A phenylalanine sits in a loop of the target, just ahead of a short strand whose backbone is open to pairing with another chain. The target is the RNA-binding PUA-like domain-containing protein annotated as rRNA small subunit methyltransferase F, from a Candidatus Woesearchaeota archaeon.

Its sequence was: MSGLRNLKVLKSKEVKEIKQLIEKQFGAVVEGNLVFFLNTKENKIFISNQDIGLINFNDFNVNSIGLYLGELYNNEFRPSVEGAQLIAKTATKNILEVSREEALQYLQGKDIEKQTELQGFIILKCGSDIIGSTRKKEGKLLNFFPKQRRLPESVA

The starting design was a 78-residue minibinder: MKTIEEISGLSQKEVVELLKKELKGKSYLLRVSKKEGEKESLYDIDNLFDSDPEIQKKAQKFLVDNIENYAFATISPK

The predicted pose of the binder on its target:
Amino acid sequence: MSGLRNLKVLKSKEVKEIKQLIEKQFGAVVEGNLVFFLNTKENKIFISNQDIGLINFNDFNVNSIGLYLGELYNNEFRPSVEGAQLIAKTATKNILEVSREEALQYLQGKDIEKQTELQGFIILKCGSDIIGSTRKKEGKLLNFFPKQRRLPESVA
Amino acid sequence: MKTIEEISGLSQKEVVELLKKELKGKSYLLRVSKKEGEKESLYDIDNLFDSDPEIQKKAQKFLVDNIENYAFATISPK
Repeated sequence: MSGLRNLKVLKSKEVKEIKQLIEKQFGAVVEGNLVFFLNTKENKIFISNQDIGLINFNDFNVNSIGLYLGELYNNEFRPSVEGAQLIAKTATKNILEVSREEALQYLQGKDIEKQTELQGFIILKCGSDIIGSTRKKEGKLLNFFPKQRRLPESVA
Repeated sequence: MKTIEEISGLSQKEVVELLKKELKGKSYLLRVSKKEGEKESLYDIDNLFDSDPEIQKKAQKFLVDNIENYAFATISPK
């Protein structure tokens, strides 16, 4: 049994629309001749090299394929942690540097109290590290870091 | 701690044989590669879910940096 249930291979028009959102939001280019998948249950976008068709899955359990790029949300694209890392390679806007203390708060699952004039989804950077994406709401940067990957809080 | 850091150039049969020796709860990163002139696909396998954070970071960076070069899947033993 393959774990590939609910994946839809996206057509050229759908792929172009996603790439246009990424370019509009981040000034970024997702290069390569990649296959895009939509998980229709979760509305999540995955990408893979076209050689995905060469893998014979009959002999082992498949948990996932490709790289989780991000989620379509209200006519915008919210990058995943790994998607943000890929997008940041060519991004020209909507990258926000944060301190190590702010990055730690984000990795712990907390919102960051930080002002910015940036709008929409924002990729967070600390030094050379891309830590994830966020969205501004009323003077805070919202936490989207996956619950299962969160660092524990320390006692203050 | 002894982990599978990376094993390259395995046939499908060799991947299956390797996985028979692993605990059923573990997952691995599989990538396919094909060299010019070769008649069958070759596979590389990494222990993506090793508890060592540095191994996890290296695996994630490799995946991001190589999305155009390899197709990836997360697999586990049957």

Every structure and outcome here was computed, and none was confirmed by experiment. At the start, the binder's fourth strand paired with the target's backbone from N61 to G66. Binder L19, L30, I75 and K78 gathered around the phenylalanine, target F60, while the binder's second helix lay against target I47, E82, Q85 and L86. Each step applied several swaps to the parent, the best design up to that point.

Following L19->S, K34->Y and F72->Y, the complex was predicted to be less stable. Binder Y34 reached target D51 and L54, and Y72 kept the backbone pairing with target G66. However, the small, polar S19 only grazed target F60, and binder L30 lost the ring too. Poorer hydrophobic cover of F60 was a plausible cause, and the starting design remained the parent.

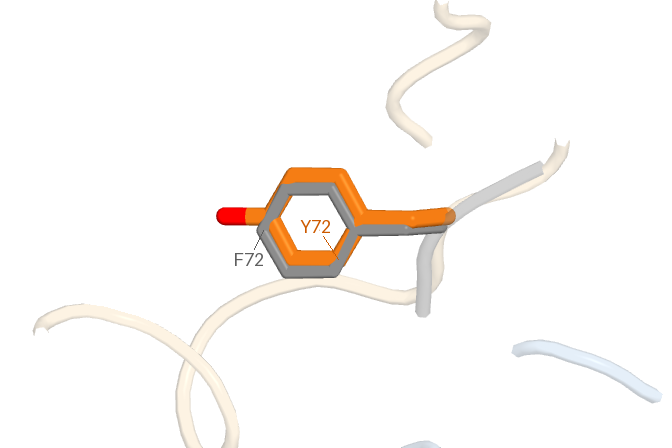
F72->Y, with the old side chain gray and the new one orange; target residues, blue in these close-ups, are too distant to appear here. Each close-up shows one of several predicted models, with close polar atoms joined by dashes; a bond that most other predictions lack is treated as absent in the text.

Against the parent, V32->I, E68->T and I75->V were predicted to leave binding about unchanged. Binder T68 removed a negative charge from beside target E31 and kept the backbone hydrogen bond to target N49. Binder I32 held target I55 but released L54, while V75 met both F60 and V62. These small exchanges apparently balanced, and none was kept.

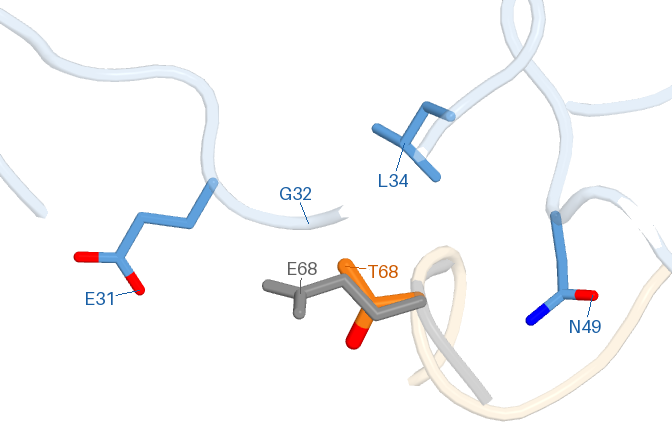
E68->T with target E31, G32, L34 and N49.

The affinity of the V32->S, V64->I, I67->V and A71->G variant probably stayed level with the parent's in the model. Binder I64 lost target L67 and L86, G71 made only glancing contact, and binder D65 lost its salt bridge to target K89. In return, binder V67 touched target L67 and formed a backbone bond with N49, perhaps because smaller side chains let the backbones approach. The parent stood.

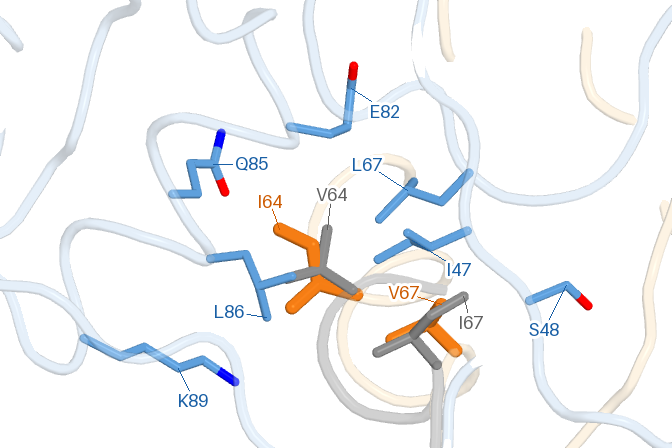
V64->I and I67->V with target I47, S48, L67, E82, Q85, L86 and K89.

After L30->F, Q60->I, I67->L and S76->E, the predicted complex was far less stable. The variant had no reliable placement, so its contacts could not be read. In the parent, binder L30 touched target I55 and F60, and binder I67 touched target I47. Enlarging or reshaping these side chains may have spoiled the fit, but no swap could be singled out, and all were dropped.

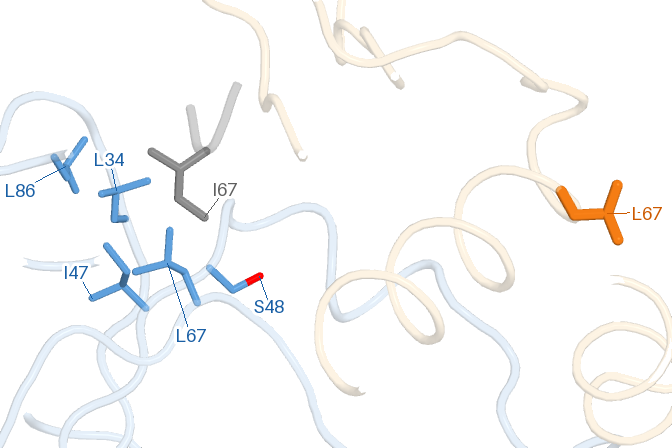
I67->L, laid onto the earlier design's pose, with target L34, I47, S48, L67 and L86.

The swaps S41->E, F72->W and I75->V were predicted to make a much poorer binder, again without a dependable pose. Binder V75 had already appeared in a neutral step, so suspicion fell on the other swaps. Tryptophan added bulk to the strand that paired with target G66, and glutamate put a charge near the hydrophobic target L54. The parent was retained.

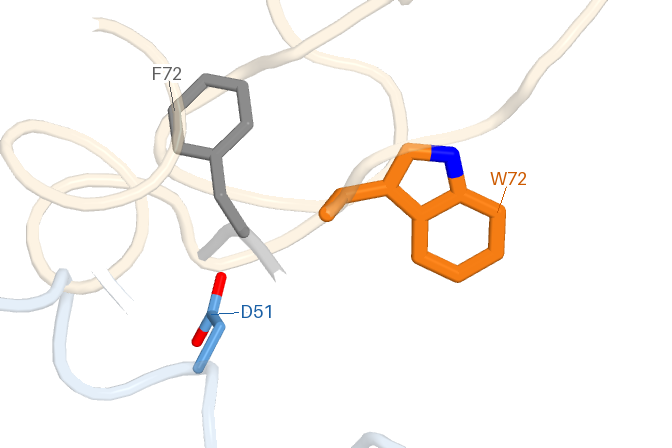
F72->W, laid onto the earlier design's pose, with target D51.

With S41->W, F72->R, T74->Y and K78->V, modelled affinity probably sank far below the parent's. Binder W41 gained target D51 and L54, and the strand pairing survived. Yet binder Y74 lacked threonine's side-chain contacts with target N63 and S64, and V78 lost the hydrogen bond to the backbone of target N58. Backbone pairing alone seemed insufficient, and the variant was discarded.

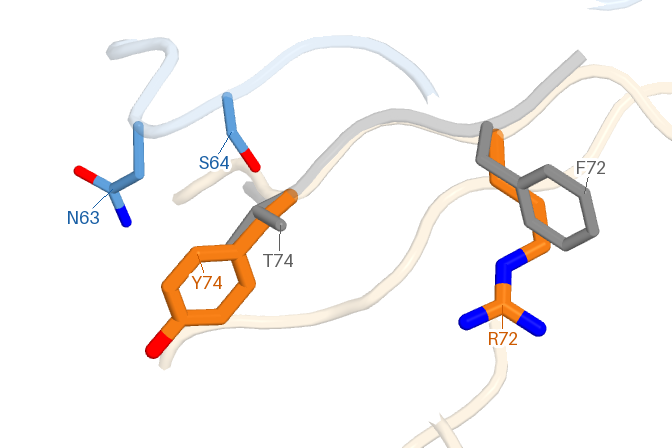
T74->Y and F72->R with target N63 and S64.

Following V32->K, Y43->E, V64->L and D65->G, computed stability fell steeply, and no trustworthy pose emerged. In the parent, binder V32 lay against target L54 and I55, and Y43 hydrogen-bonded to the L54 backbone. Charges probably suited that hydrophobic patch poorly, and glycine could have loosened the helix carrying binder position 64. Nothing was carried forward.

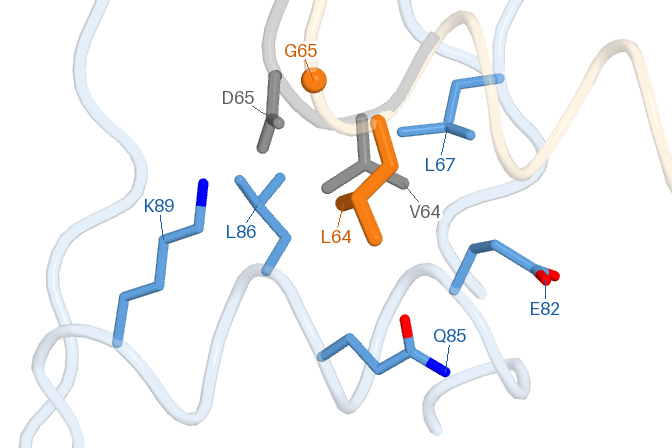
V64->L and D65->G with target L67, E82, Q85, L86 and K89.

Relative to the parent, K57->R, F72->L and A73->I were expected to bind about equally well. Binder I73 added target I52 and V62 to alanine's contacts with F57 and I65, suggesting room for a larger hydrophobic group. Against that, binder R57 brought a like charge near target R149, and binder L30 slipped off target F60. The parent stayed.

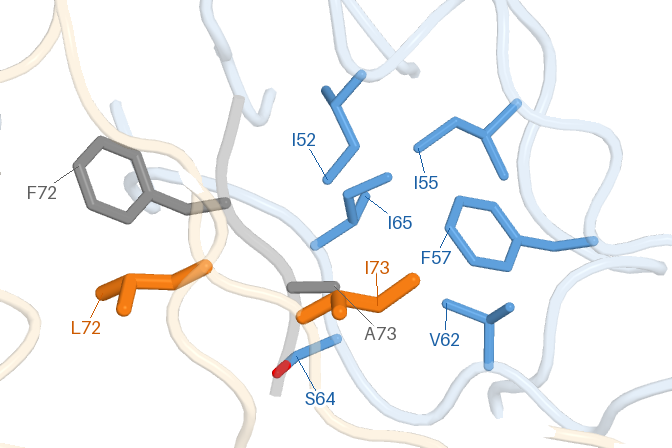
A73->I and F72->L with target I52, I55, F57, V62, S64 and I65.

Predicted affinity for the Q12->L, A71->P and T74->S variant probably dropped far below the parent's, and its placement was uncertain. Leucine could not reproduce binder Q12's hydrogen bonds to target N56 and D59. Proline lacks an amide hydrogen and serine favors strands less than threonine, so the pairing strand may also have suffered. The swaps were set aside.

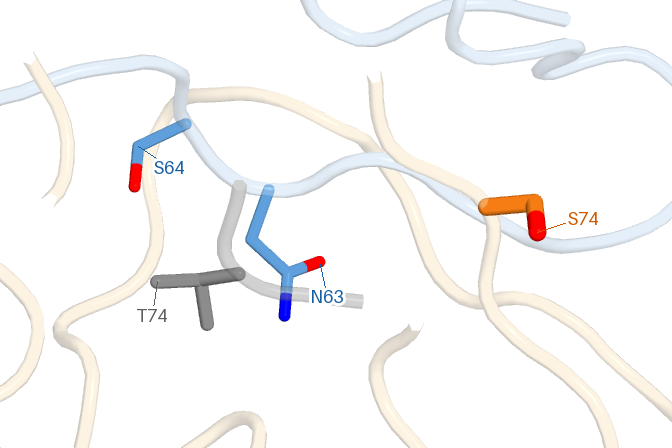
T74->S, laid onto the earlier design's pose, with target N63 and S64.

With Q12->F, Y43->V, Y70->L and A71->E, the complex was again predicted to be much less stable, with no convincing arrangement. The side chains that hydrogen-bonded from binder positions 12 and 43 were gone. Glutamate also put a negative charge where binder A71 had nestled against target D51 and I52. Any of these could have contributed, and the parent stood.

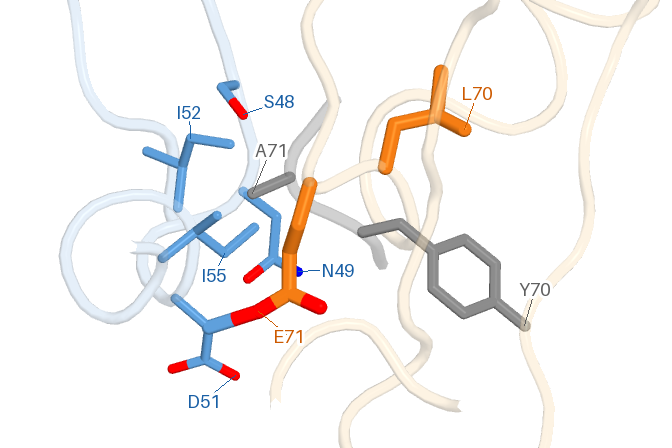
A71->E and Y70->L with target S48, N49, D51, I52 and I55.

The swaps V64->E, T74->N and S76->T were predicted to leave the binder about as good as the parent. Binder N74 and T76 preserved the strand pairing, and N74 hydrogen-bonded to target N63. Binder E64 sat near the like-charged target E82, and the salt bridge to target K89 vanished, while binder K61 found target Q85. This helix face seemed able to rearrange, but the swaps were not adopted.

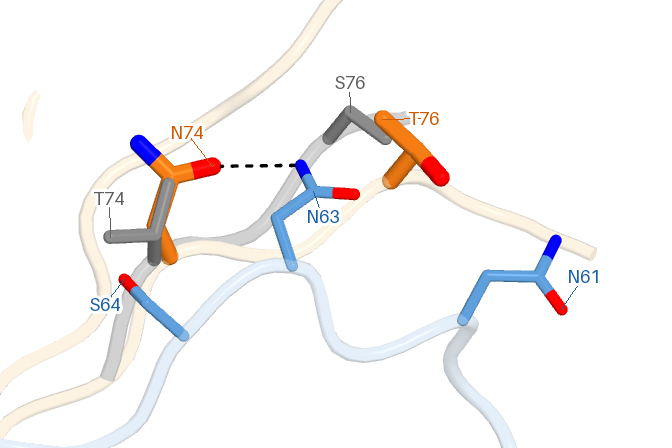
T74->N and S76->T with target N61, N63 and S64.

The modelled affinity of the V15->D, Q60->R, L63->V and S76->M variant probably fell far short of the parent's. No credible pose was available to explain it. Aspartate at binder position 15 would have brought charge to the edge of target F60, and valine at binder position 63 is less suited to a helix than leucine. The parent was unchanged.

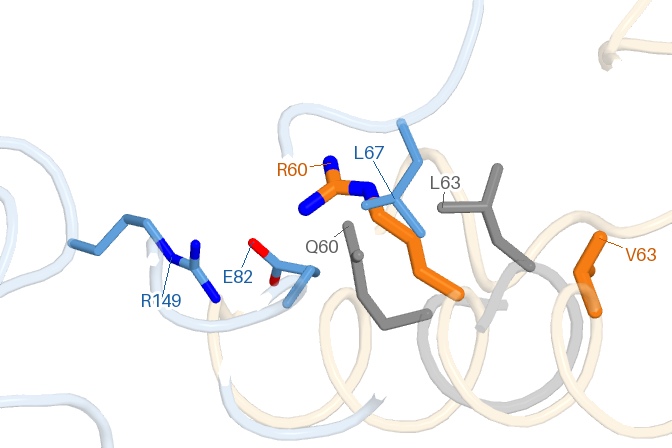
Q60->R and L63->V, laid onto the earlier design's pose, with target L67, E82 and R149.

Following K57->L, F62->Y and T74->I, the complex was predicted to be more stable. Binder I74 gave up the hydroxyl bond to target S64 but kept the backbone pairing and its contact with N63, and its branched shape suits a strand. Binder L57 settled against target D129, while Y62 made no lasting contact. Binder L48 and F49 now engaged target R149, with F49 also reaching Q148. The wider footprint may explain the gain, though no swap was isolated. This variant became the parent.

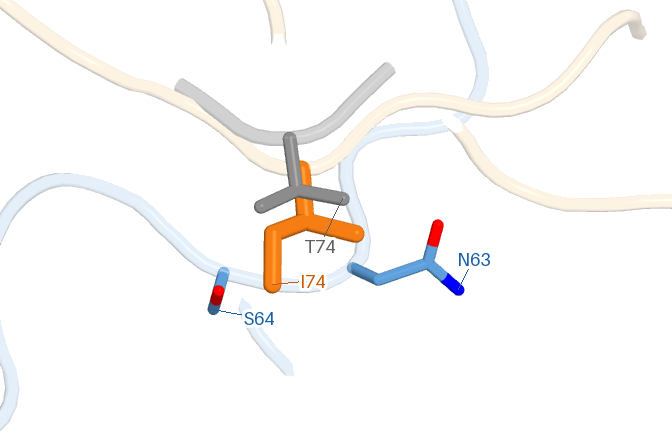
T74->I with target N63 and S64.

Against this new parent, V32->N, A71->L and S76->H were predicted to give a far poorer binder. Binder N32 traded target L54 and I55 for a hydrogen bond to D51, and L71 lost target I52. Binder H76 bonded to target N63 but no longer paired with N61, and binder Q12 and V15 left target F60. The larger side chains may have pried the strand out of position, and all the swaps were dropped.

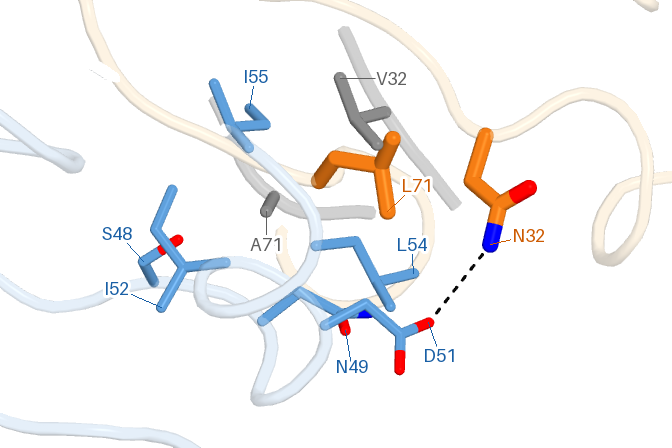
A71->L and V32->N with target S48, N49, D51, I52, L54 and I55.

For V15->M, K34->R and A71->K, computed affinity probably sank well below the parent's, a large loss. Binder M15 shifted from target F60 to I55, and R34 lost the backbone bond to target D51. Binder K71 still reached target D51 and I52, but the distant contact between binder F49 and target Q148 disappeared. Bulk at position 71 may again have displaced the binder. The parent was kept.

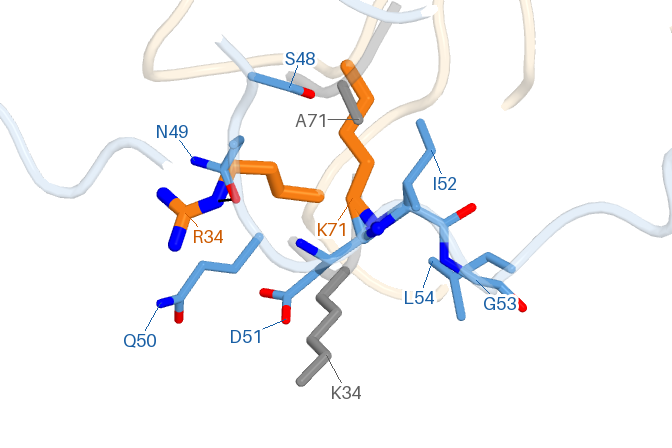
A71->K and K34->R with the target stretch from S48 to L54.

After Q12->Y, V32->I, E68->D and S76->R, predicted stability was about the same. Binder Y12 hydrogen-bonded to target N56 and D59 while lying against I55 and F60, its hydroxyl apparently supplying the polarity that leucine and phenylalanine lacked. Binder I32 kept target L54 and I55, D68 still bonded to N49, and R76 preserved the pairing with N61. With no clear gain, the parent remained.

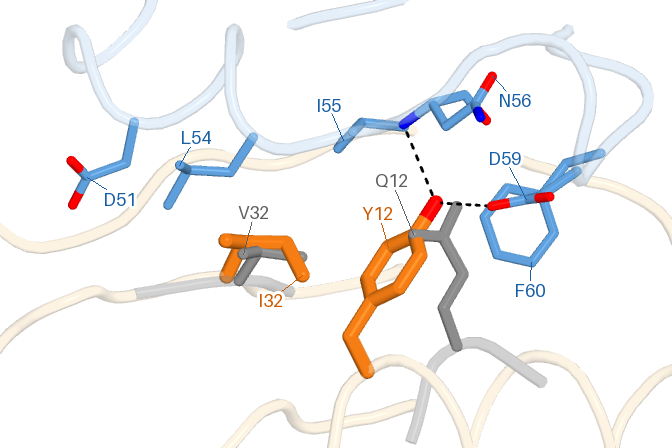
Q12->Y and V32->I with target D51, L54, I55, N56, D59 and F60.

Compared with the parent, Q12->L, L57->F, S76->R and K78->R were predicted to weaken binding. Binder L12 lost the hydrogen bond to target N56 and only brushed F60. The phenylalanine at binder position 57 moved from target D129 to L107, and binder F49 let go of target Q148. The arginines kept their predecessors' hydrogen bonds, making positions 12 and 57 the likelier causes. None of the swaps was retained.

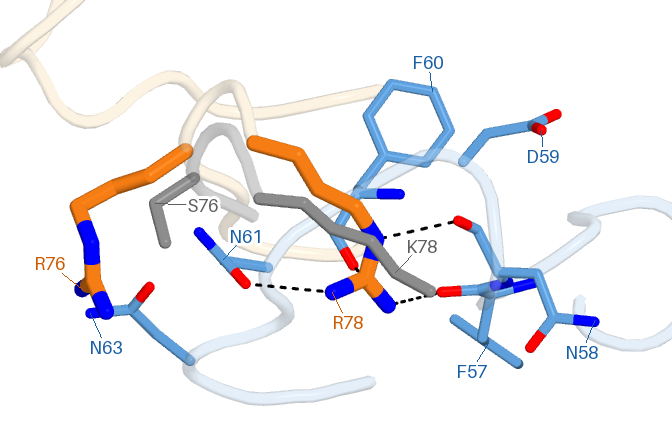
K78->R and S76->R with the target stretch from F57 to N61, and N63.

The L30->T, F49->I, P53->Q and L63->Y variant's expected affinity probably lay far below the parent's. Binder T30 scarcely reached target I55, I49 lost Q148 and R149, and Q53 gave up L151. Nearby contacts with target R149 and P152 went too. Binder Y63 gained contact with target G66 and L67, which apparently could not offset the release of the target's C-terminal segment. The parent stood.

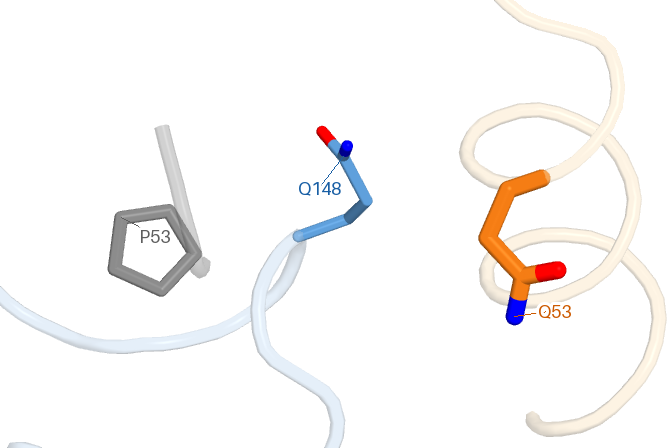
P53->Q, with the old binder laid onto the new pose, beside target Q148.

Following S27->E, E40->F, S51->K and I75->V, the modelled complex was more stable. Binder F40 laid a ring against target I55, where glutamate had made no steady contact, and binder E38 now met target L54. The longer E27 kept its hydrogen bond to target N63 and also rested against it. Binder K51 and V75 retained target P152 and F60, respectively, although the bond from binder L48 to target R149 was lost. Fuller cover of L54 and I55 was a plausible source of the gain, and the swaps were kept together.

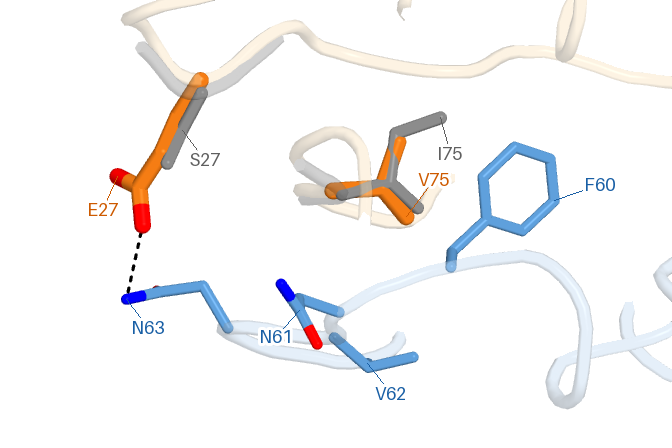
I75->V and S27->E with target F60, N61, V62 and N63.

That variant was the best design overall, with a confidently modelled interface and far better predicted binding than the start. It carried S27->E, E40->F, S51->K, K57->L, F62->Y, T74->I and I75->V.

Its sequence was: MKTIEEISGLSQKEVVELLKKELKGKEYLLRVSKKEGEKFSLYDIDNLFDKDPEIQLKAQKYLVDNIENYAFAIVSPK

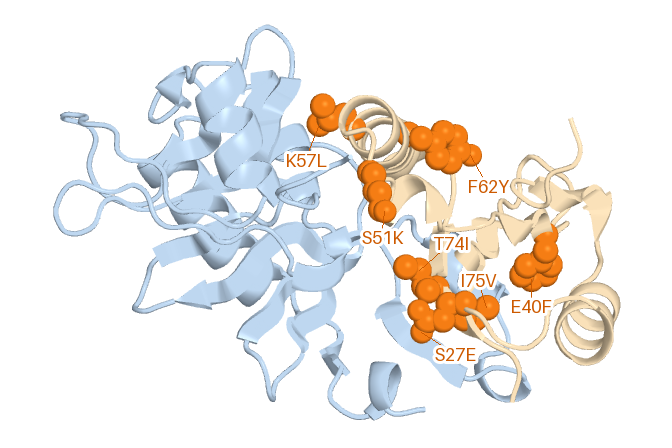
The whole final complex, with the target pale blue, the binder pale orange and the side chains that differ from the start as orange spheres.

Because swaps always came in groups, the preferences at single positions remained inferences. The predictions favored a binder strand paired with target N61 to G66, with a small residue at position 71, phenylalanine or leucine at 72 and compact branched side chains at 74 and 75. They favored hydrophobic cover of target F60 from binder positions 15, 16, 19, 30 and 75, and of the L54 and I55 patch from positions 30, 32 and 40. At the rim, they favored hydrogen-bonding side chains at binder position 12 for target N56 and D59, and at 27 for N63. Binder F49, P53 and L57 extended the interface to target Q148, R149, L151 and D129, while the salt bridge to K89 appeared dispensable.

The changes to avoid, judging by the company they kept in these predictions, were bulk, charge or proline at binder position 71, charged or small polar groups around target F60, a purely hydrophobic residue at binder position 12, and anything that loosened the strand pairing or released the target's C-terminal segment.